# Side-chain requirements of a nanobody designed against CyaY

The target was the iron-sulfur cluster assembly protein CyaY from Betaproteobacteria.

Target sequence: MLPDNLSMRAASPAGVVPVPISMNDRDFLLASQTVLDTVRDAFDDSGLGDALLTGNVLTLEFDDGSQIIVNRHEASQEVWVAARAGGFHFRQQDGVWRDTRDQAELMERLAGLISGQAGERFSF

Starting nanobody (VHH), numbered sequentially along the chain: QLQLVESGGGLVQAGGSLRLSCTASGSTYSMGWFRQGPGKEREFVAVIWVEEGDAFYVDSVKGRFTISRDNAKNTLYLQMNSLKSEDTAVYYCAAQGYTDPEFSYWGKGTRVTVSS

Predicted starting complex, target first:
Amino acid sequence: MLPDNLSMRAASPAGVVPVPISMNDRDFLLASQTVLDTVRDAFDDSGLGDALLTGNVLTLEFDDGSQIIVNRHEASQEVWVAARAGGFHFRQQDGVWRDTRDQAELMERLAGLISGQAGERFSF
Amino acid sequence: QLQLVESGGGLVQAGGSLRLSCTASGSTYSMGWFRQGPGKEREFVAVIWVEEGDAFYVDSVKGRFTISRDNAKNTLYLQMNSLKSEDTAVYYCAAQGYTDPEFSYWGKGTRVTVSS
């Protein structure tokens, strides 16, 4: 469970310099919601299939019945993607969502995954 | 070279259960089950991230299939309950190494046949 309060510590005042958990939680929720909404709208607009967003889980269903699942995982503050090609985790680094293993940018990788699974070019 | 060996496939009546196993010869970042039915493309069934233990499933198997992993045995499982004829397929274990951008290692598959 992530704390809801905002905790900001300036470097110079007395006390510990903790990670600002509450502020990061709100930034994550907003940034990840933007990802889910953007992907849903783009996929729906593309005509490649149907997007369904329910809570933290976005399901992209292709015409052949296959799926890509995009989930925002609040506990880890990551966006998780499950696709035919693989499983992926993304974390924000300096305002950009990067794959936690190889630093690939989220929207670029996701466009490739969608394109590969649809058999047609998809871009955001 | 990471190797994956599946087992547990067989013939089962609709409504029945089977448990598939997949033993990996080394460390993995994520593992998954895929299946290929007659005349169809290989489709995603379930994935698990090894460190976190979290899993995702295709909608058609949610509530019936459970992916899990025994880290001490380096073995992935797929418990399949309430089987339907539509679940008939060759089931493949797949693995994604920590430095791999995708599932790069595949088992040879284990056949599951669900009779009506």

All structures and outcomes described here were computed, and none was measured experimentally.

## Binder positions 100 to 103

The first variant carried the binder mutation D100E, and its predicted engagement of the target intensified greatly relative to the starting design. Both aspartate and glutamate made a backbone hydrogen bond with target R101, so the contacts did not explain the gain. The longer acidic side chain may have been better placed to complement the arginine's positive charge. This variant became the incumbent, the best design so far and the basis for subsequent mutations.

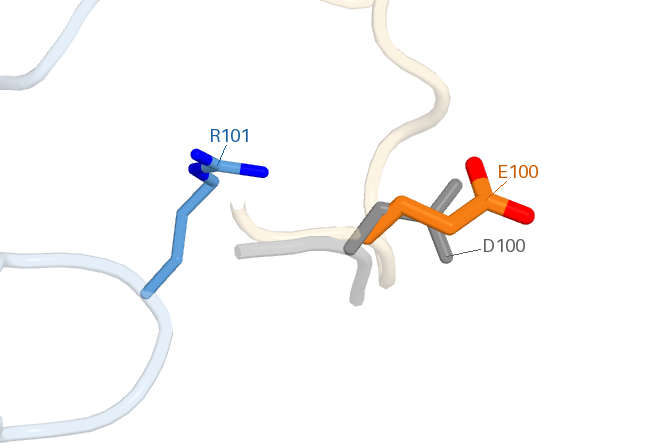
Close-up of D100E, with the old side chain in gray, the new one in orange and target R101 in blue. Here and below, any dashes link polar atoms that lie close in one sampled model; the discussion ignores those that don't recur across predictions.

P101R merited attention because it improved predicted binding. The binder's proline had only grazed target F88, R101, D102 and R109, whereas the new arginine packed against target R109. Binder F44 and V47 also gained contacts with target A83 and A82, respectively. The added packing presumably outweighed the cost of bringing two positive charges together, and the mutation was retained.

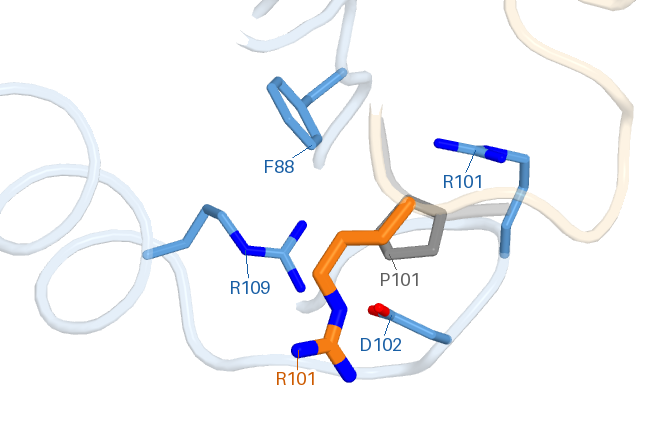
The binder mutation P101R beside target F88, R101, D102 and R109.

F103L pushed predicted binding sharply downward. In the incumbent, binder F103 lay against target A85 and G86, and its main chain formed a hydrogen bond with that of A85. The variant could not be placed reliably on the target, leaving no new contacts to interpret. One possibility was that the flat ring seated this segment of the binder better than a branched side chain could. Phenylalanine was kept.

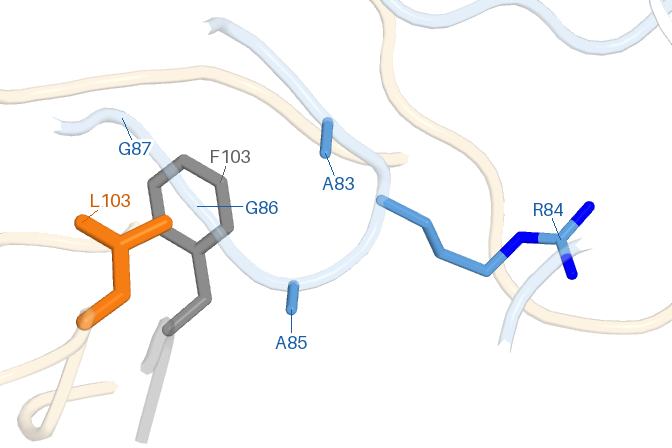
F103L alongside the target segment from A83 to G87.

## The surface around target W80, H89 and R101

In the variant combining E52D and D54N, predicted recognition of the target was much poorer. Binder E52 had rested on target W80, which the shorter aspartate scarcely reached. Asparagine at position 54 still touched W80 but lost the aspartate's hydrogen bond and packing with target H73. Binder W49 exchanged its contact with target W80 for one with F88, and the recently gained contacts of binder F44 and V47 disappeared. Looser packing around W80 and H73 was a plausible cause, although neither mutation could be blamed individually. Both were discarded.

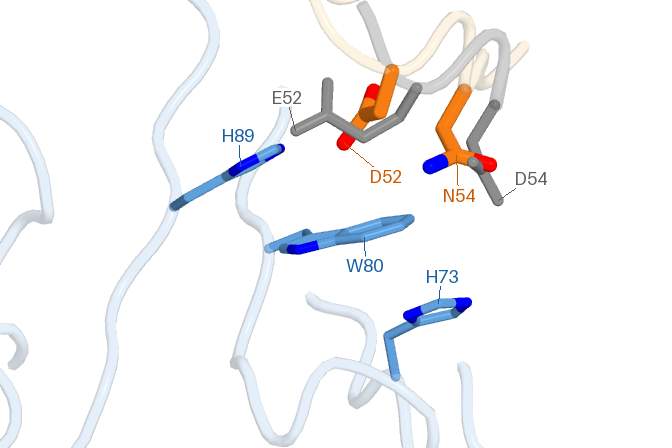
E52D and D54N with target H73, W80 and H89.

The Y29E variant was predicted to bind far less tightly than the incumbent. Binder Y29 had packed against target R101, and its replacement yielded no dependable model of the complex. A glutamate might seem a natural partner for arginine, but an aromatic ring offers a broad face against which that side chain can lie. The result suggested that charge could not substitute for this surface, and tyrosine stayed.

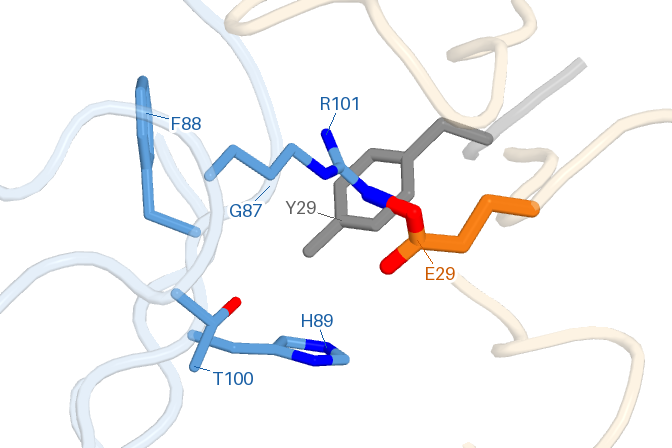
Y29E near target G87, F88, H89, T100 and R101.

With F56R and R101K introduced together, modelled engagement of the target waned markedly. Binder F56 had covered target I69, N71, W80 and A82. Arginine kept contact with I69 and W80 and formed a hydrogen bond to N71, but it lost A82 and placed a charge on a largely nonpolar patch. Lysine at binder position 101 gave up the packing on target R109 and made only glancing contacts. Binder F44 also lost target I69 and A83, and binder V47 lost target A82. The effects of the two mutations could not be separated, and neither was retained.

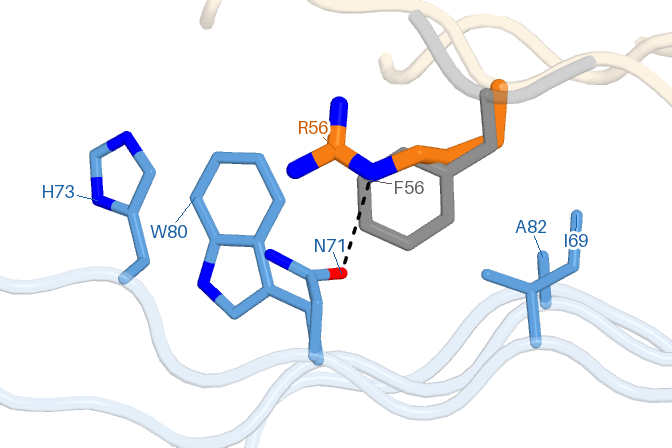
F56R with target I69, N71, H73, W80 and A82.

The pairing of S30L with R101N was notable because it greatly improved predicted binding. Leucine packed against target G87, which serine had hardly touched. The asparagine removed a positive charge from beside target R109, lay against target F88 and formed hydrogen bonds to target R101 and D102. An amide can both donate and accept hydrogen bonds, which may have suited this site of mixed charge. Binder W49 gained target F88 but lost V81 and its hydrogen bond to H89, while binder V47 lost target A82. The credit belonged to the pair, and both mutations joined D100E in the new incumbent.

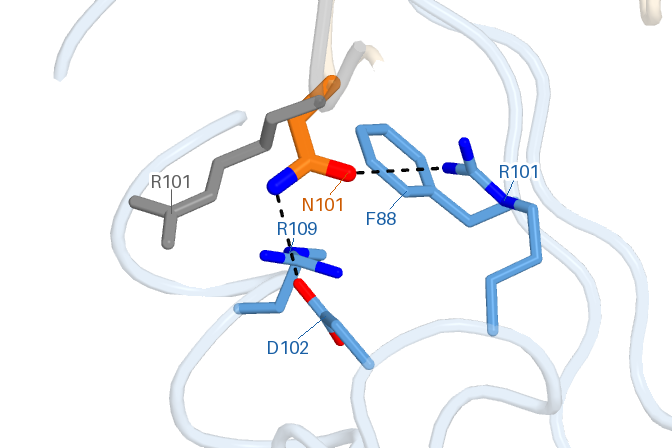
The binder mutation R101N among target F88, R101, D102 and R109.

## The binder's aromatic side chains

Together, Y29E and W49I drove predicted binding steeply downward. The variant lacked both the tyrosine that met target R101 and the tryptophan that spanned target W80, G87, F88 and H89, and its position on the target was uncertain. Because Y29E alone had been very damaging in the previous incumbent, the result said little about isoleucine at position 49. The incumbent stood.

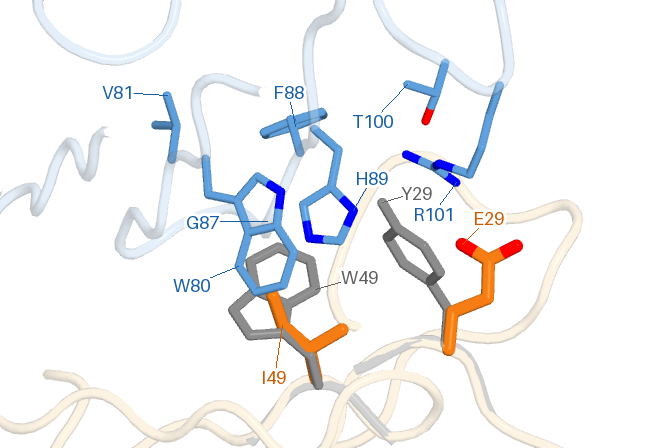
Y29E and W49I, superimposed on the earlier design's pose, with target W80, V81, G87, F88, H89, T100 and R101.

In the variant carrying F56L and G97L, predicted recognition was essentially intact. Leucine at position 56 maintained contact with target I69 and N71 but no longer reached W80 or A82. Binder residue 97 only brushed target R101, whether glycine or leucine. Elsewhere, binder W49 regained its hydrogen bond to target H89 and lost F88, while binder D59 lost both a hydrogen bond to target Q67 and its proximity to the like-charged E61. With no net advantage, neither mutation was adopted.

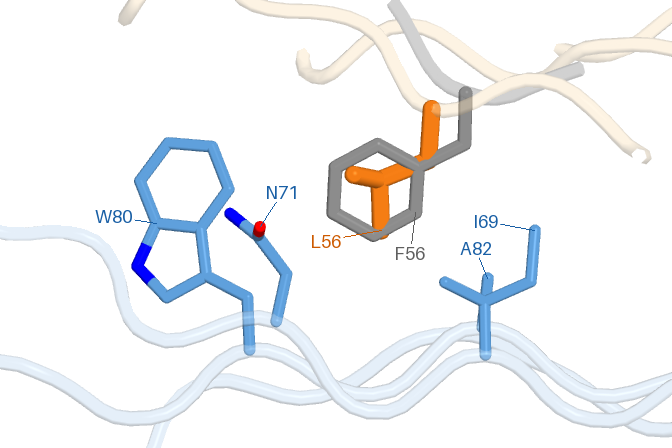
F56L facing target I69, N71, W80 and A82.

When F103L was introduced into the current incumbent, the predicted complex was far less tight. This time a pose was available, in which leucine preserved the main-chain hydrogen bond with target A85 and the packing on A85 and G86. The losses lay elsewhere: binder L30 left target G87, and binder F44 left target A82 and A83. The phenylalanine therefore seemed to support the fit of other parts of the interface, and it was kept.

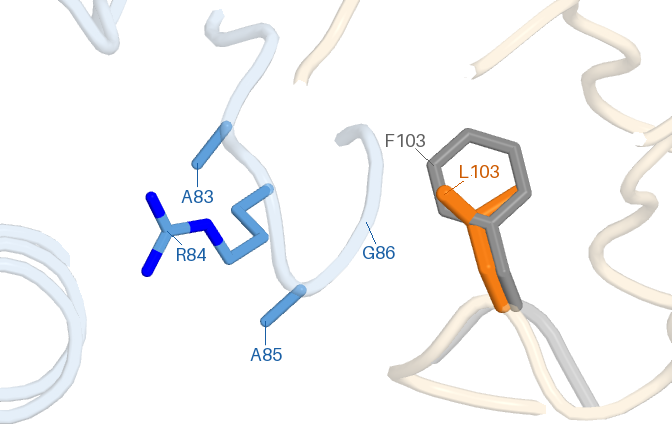
F103L next to target A83, R84, A85 and G86.

With F56L alone, modelled engagement persisted almost unchanged. Leucine again contacted target I69 and N71 without reaching W80 or A82, and binder W49 again traded packing on target F88 for a hydrogen bond to H89. A smaller hydrophobic side chain thus appeared sufficient at position 56, and the comparison implied that G97L had contributed little to the double variant. The incumbent retained F56.

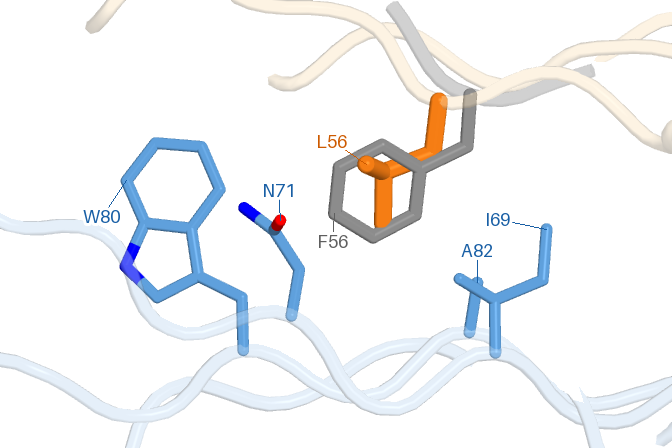
The single mutation F56L with target I69, N71, W80 and A82.

W49F was informative because it impaired predicted binding. Phenylalanine still met target W80, G87 and H89, but lost the tryptophan's contact with F88. Binder D54 also ceased to pack against target H73, although binder L30 gained target G86. The larger indole probably filled this surface more completely. The F88 contact alone was an unlikely explanation, since the F56L variants had lost it without penalty. Tryptophan remained in place.

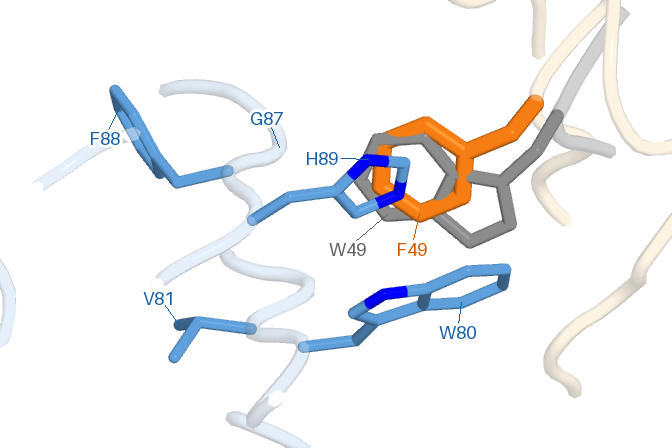
W49F against target W80, V81, G87, F88 and H89.

## The neighbourhood of target R101 and the adjoining strand

Y98Q moved predicted binding in neither direction to any appreciable extent. Tyrosine and glutamine each made a backbone hydrogen bond with target R101. An interaction through the main chain need not depend on the side chain, which probably accounted for the tolerance. The mutation was not carried forward.

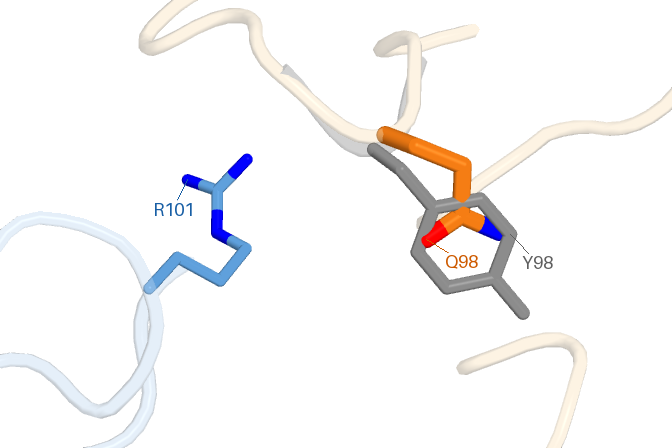
Y98Q beside target R101.

In the N101D variant, computed recognition of the target was about the same as in the incumbent. Aspartate kept the packing on target F88, and salt bridges to target R101 and R109 replaced the asparagine's hydrogen bonds to target R101 and D102. However, its negative charge now lay close to that of target D102. Attraction and repulsion may have roughly cancelled, and the binder kept its asparagine.

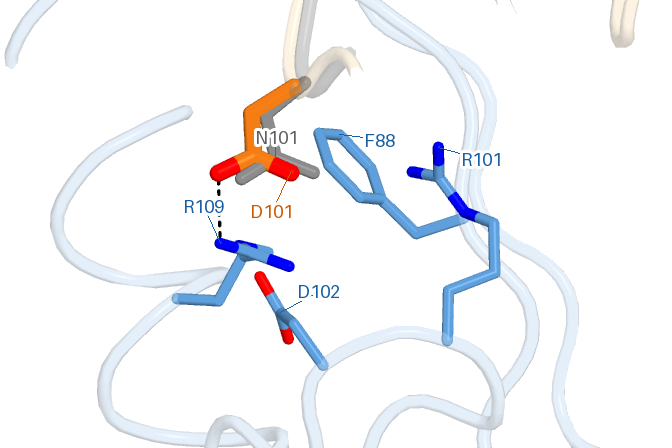
The binder mutation N101D with target F88, R101, D102 and R109.

The Y29D variant was expected to bind less tightly than the incumbent. In place of the tyrosine's packing, aspartate formed a salt bridge with target R101 and a hydrogen bond with target H89. The surrounding contacts shifted as well. Binder W49, E52 and F56 gained target A82, H73 and V57, respectively, whereas binder L30, F44 and W49 lost target G87, A82 and F88. The new polar interactions apparently did not repay the loss of the ring and the altered packing, and the variant was set aside.

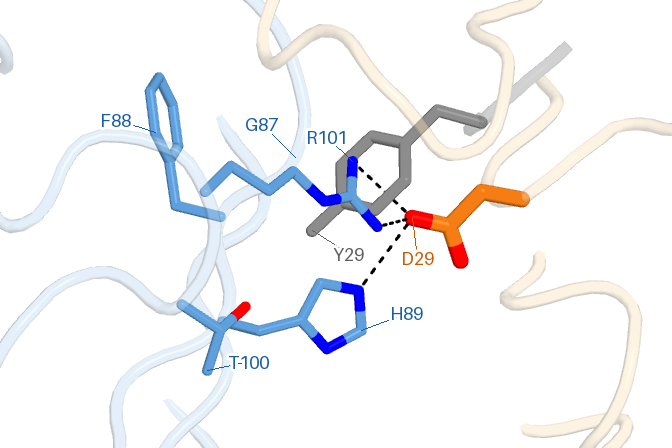
Y29D with target G87, F88, H89, T100 and R101.

When Y29L was combined with L30Q, predicted engagement fell away severely. The incumbent's tyrosine and leucine had rested on target R101 and G87, respectively, and no trustworthy arrangement emerged for their replacements. Removal of the ring, the greater polarity at position 30, or both could have been responsible. Neither mutation was kept.

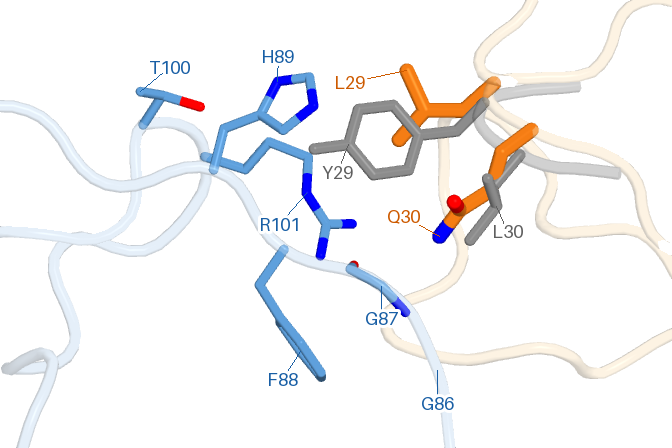
Y29L and L30Q, overlaid on the earlier design's pose, with target G86 to H89, T100 and R101.

Y29E, now made alone in the current incumbent, was instructive because it greatly impaired predicted binding. Like aspartate, glutamate replaced the tyrosine's packing with a salt bridge to target R101 and a hydrogen bond to target H89. Binder L30, F44 and W49 again lost target G87, A82 and F88, while binder F44, F56 and Q96 gained packing on target Q67, V57 and G87. The shared losses suggested that an acid at position 29 found its polar partners at the expense of the wider fit, although the contacts did not show why glutamate fared worse than aspartate. The incumbent was unchanged.

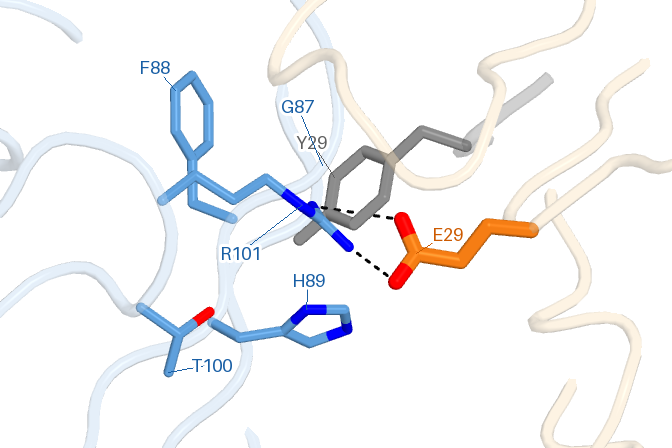
Y29E among target G87, F88, H89, T100 and R101.

W49H sent predicted binding far downward. The tryptophan's contacts with target W80, G87, F88 and H89 could not be compared with those of histidine, because the variant adopted no credible bound orientation. Histidine is smaller and more polar than either tryptophan or phenylalanine, so the result was consistent with a need for a broad hydrophobic ring. The mutation was rejected.

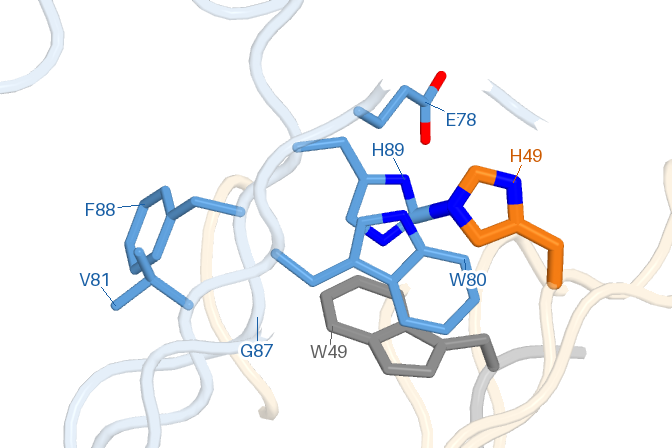
W49H with target E78, W80, V81, G87, F88 and H89.

## The interface as a whole

The best design overall was the incumbent established by S30L and R101N. It differed from the start by S30L, D100E and P101N, had a confidently modelled interface, and was predicted to bind far better.

Final sequence: QLQLVESGGGLVQAGGSLRLSCTASGSTYLMGWFRQGPGKEREFVAVIWVEEGDAFYVDSVKGRFTISRDNAKNTLYLQMNSLKSEDTAVYYCAAQGYTENEFSYWGKGTRVTVSS

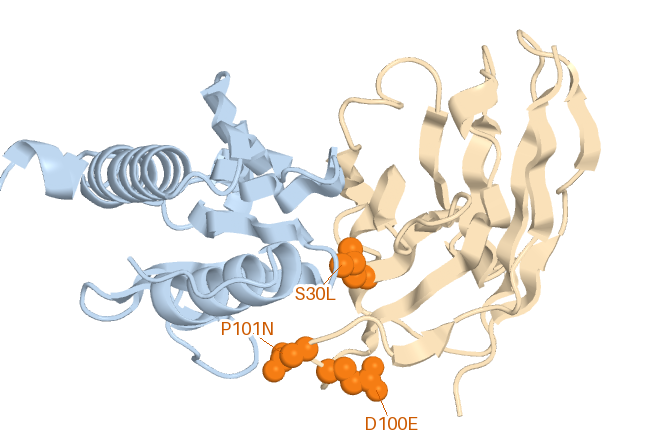
The final complex, with the target in pale blue, the binder in pale orange and the side chains changed by S30L, D100E and P101N as orange spheres.

The predictions favored three aromatic anchors on the binder: Y29 against target R101, W49 across target W80 and G87 to H89, and F103 on target A85 and G86. Every replacement tested at these positions was detrimental. Binder position 56, over target I69 and N71, was more permissive and accepted either phenylalanine or leucine.

Around target R101, the predictions favored glutamate over aspartate at binder position 100, and a compact polar residue, asparagine or aspartate, at position 101. Leucine at position 30, against target G87, accompanied the asparagine, although its own contribution was not isolated. Positions 97 and 98 tolerated the substitutions examined. Binder E43, which formed a salt bridge with target R84, and binder F44, V58, D59 and Q96 also made contacts, but their requirements were not tested.

The changes to avoid, according to the predictions, were an acid at binder position 29, even one that formed a salt bridge, a smaller ring at 49 and leucine at 103. The pairs E52D with D54N, F56R with R101K, and Y29L with L30Q were also disfavored. Overall, the modelled target rewarded broad aromatic packing, supplemented by polar side chains suited to the mixed charges around its R101, D102 and R109.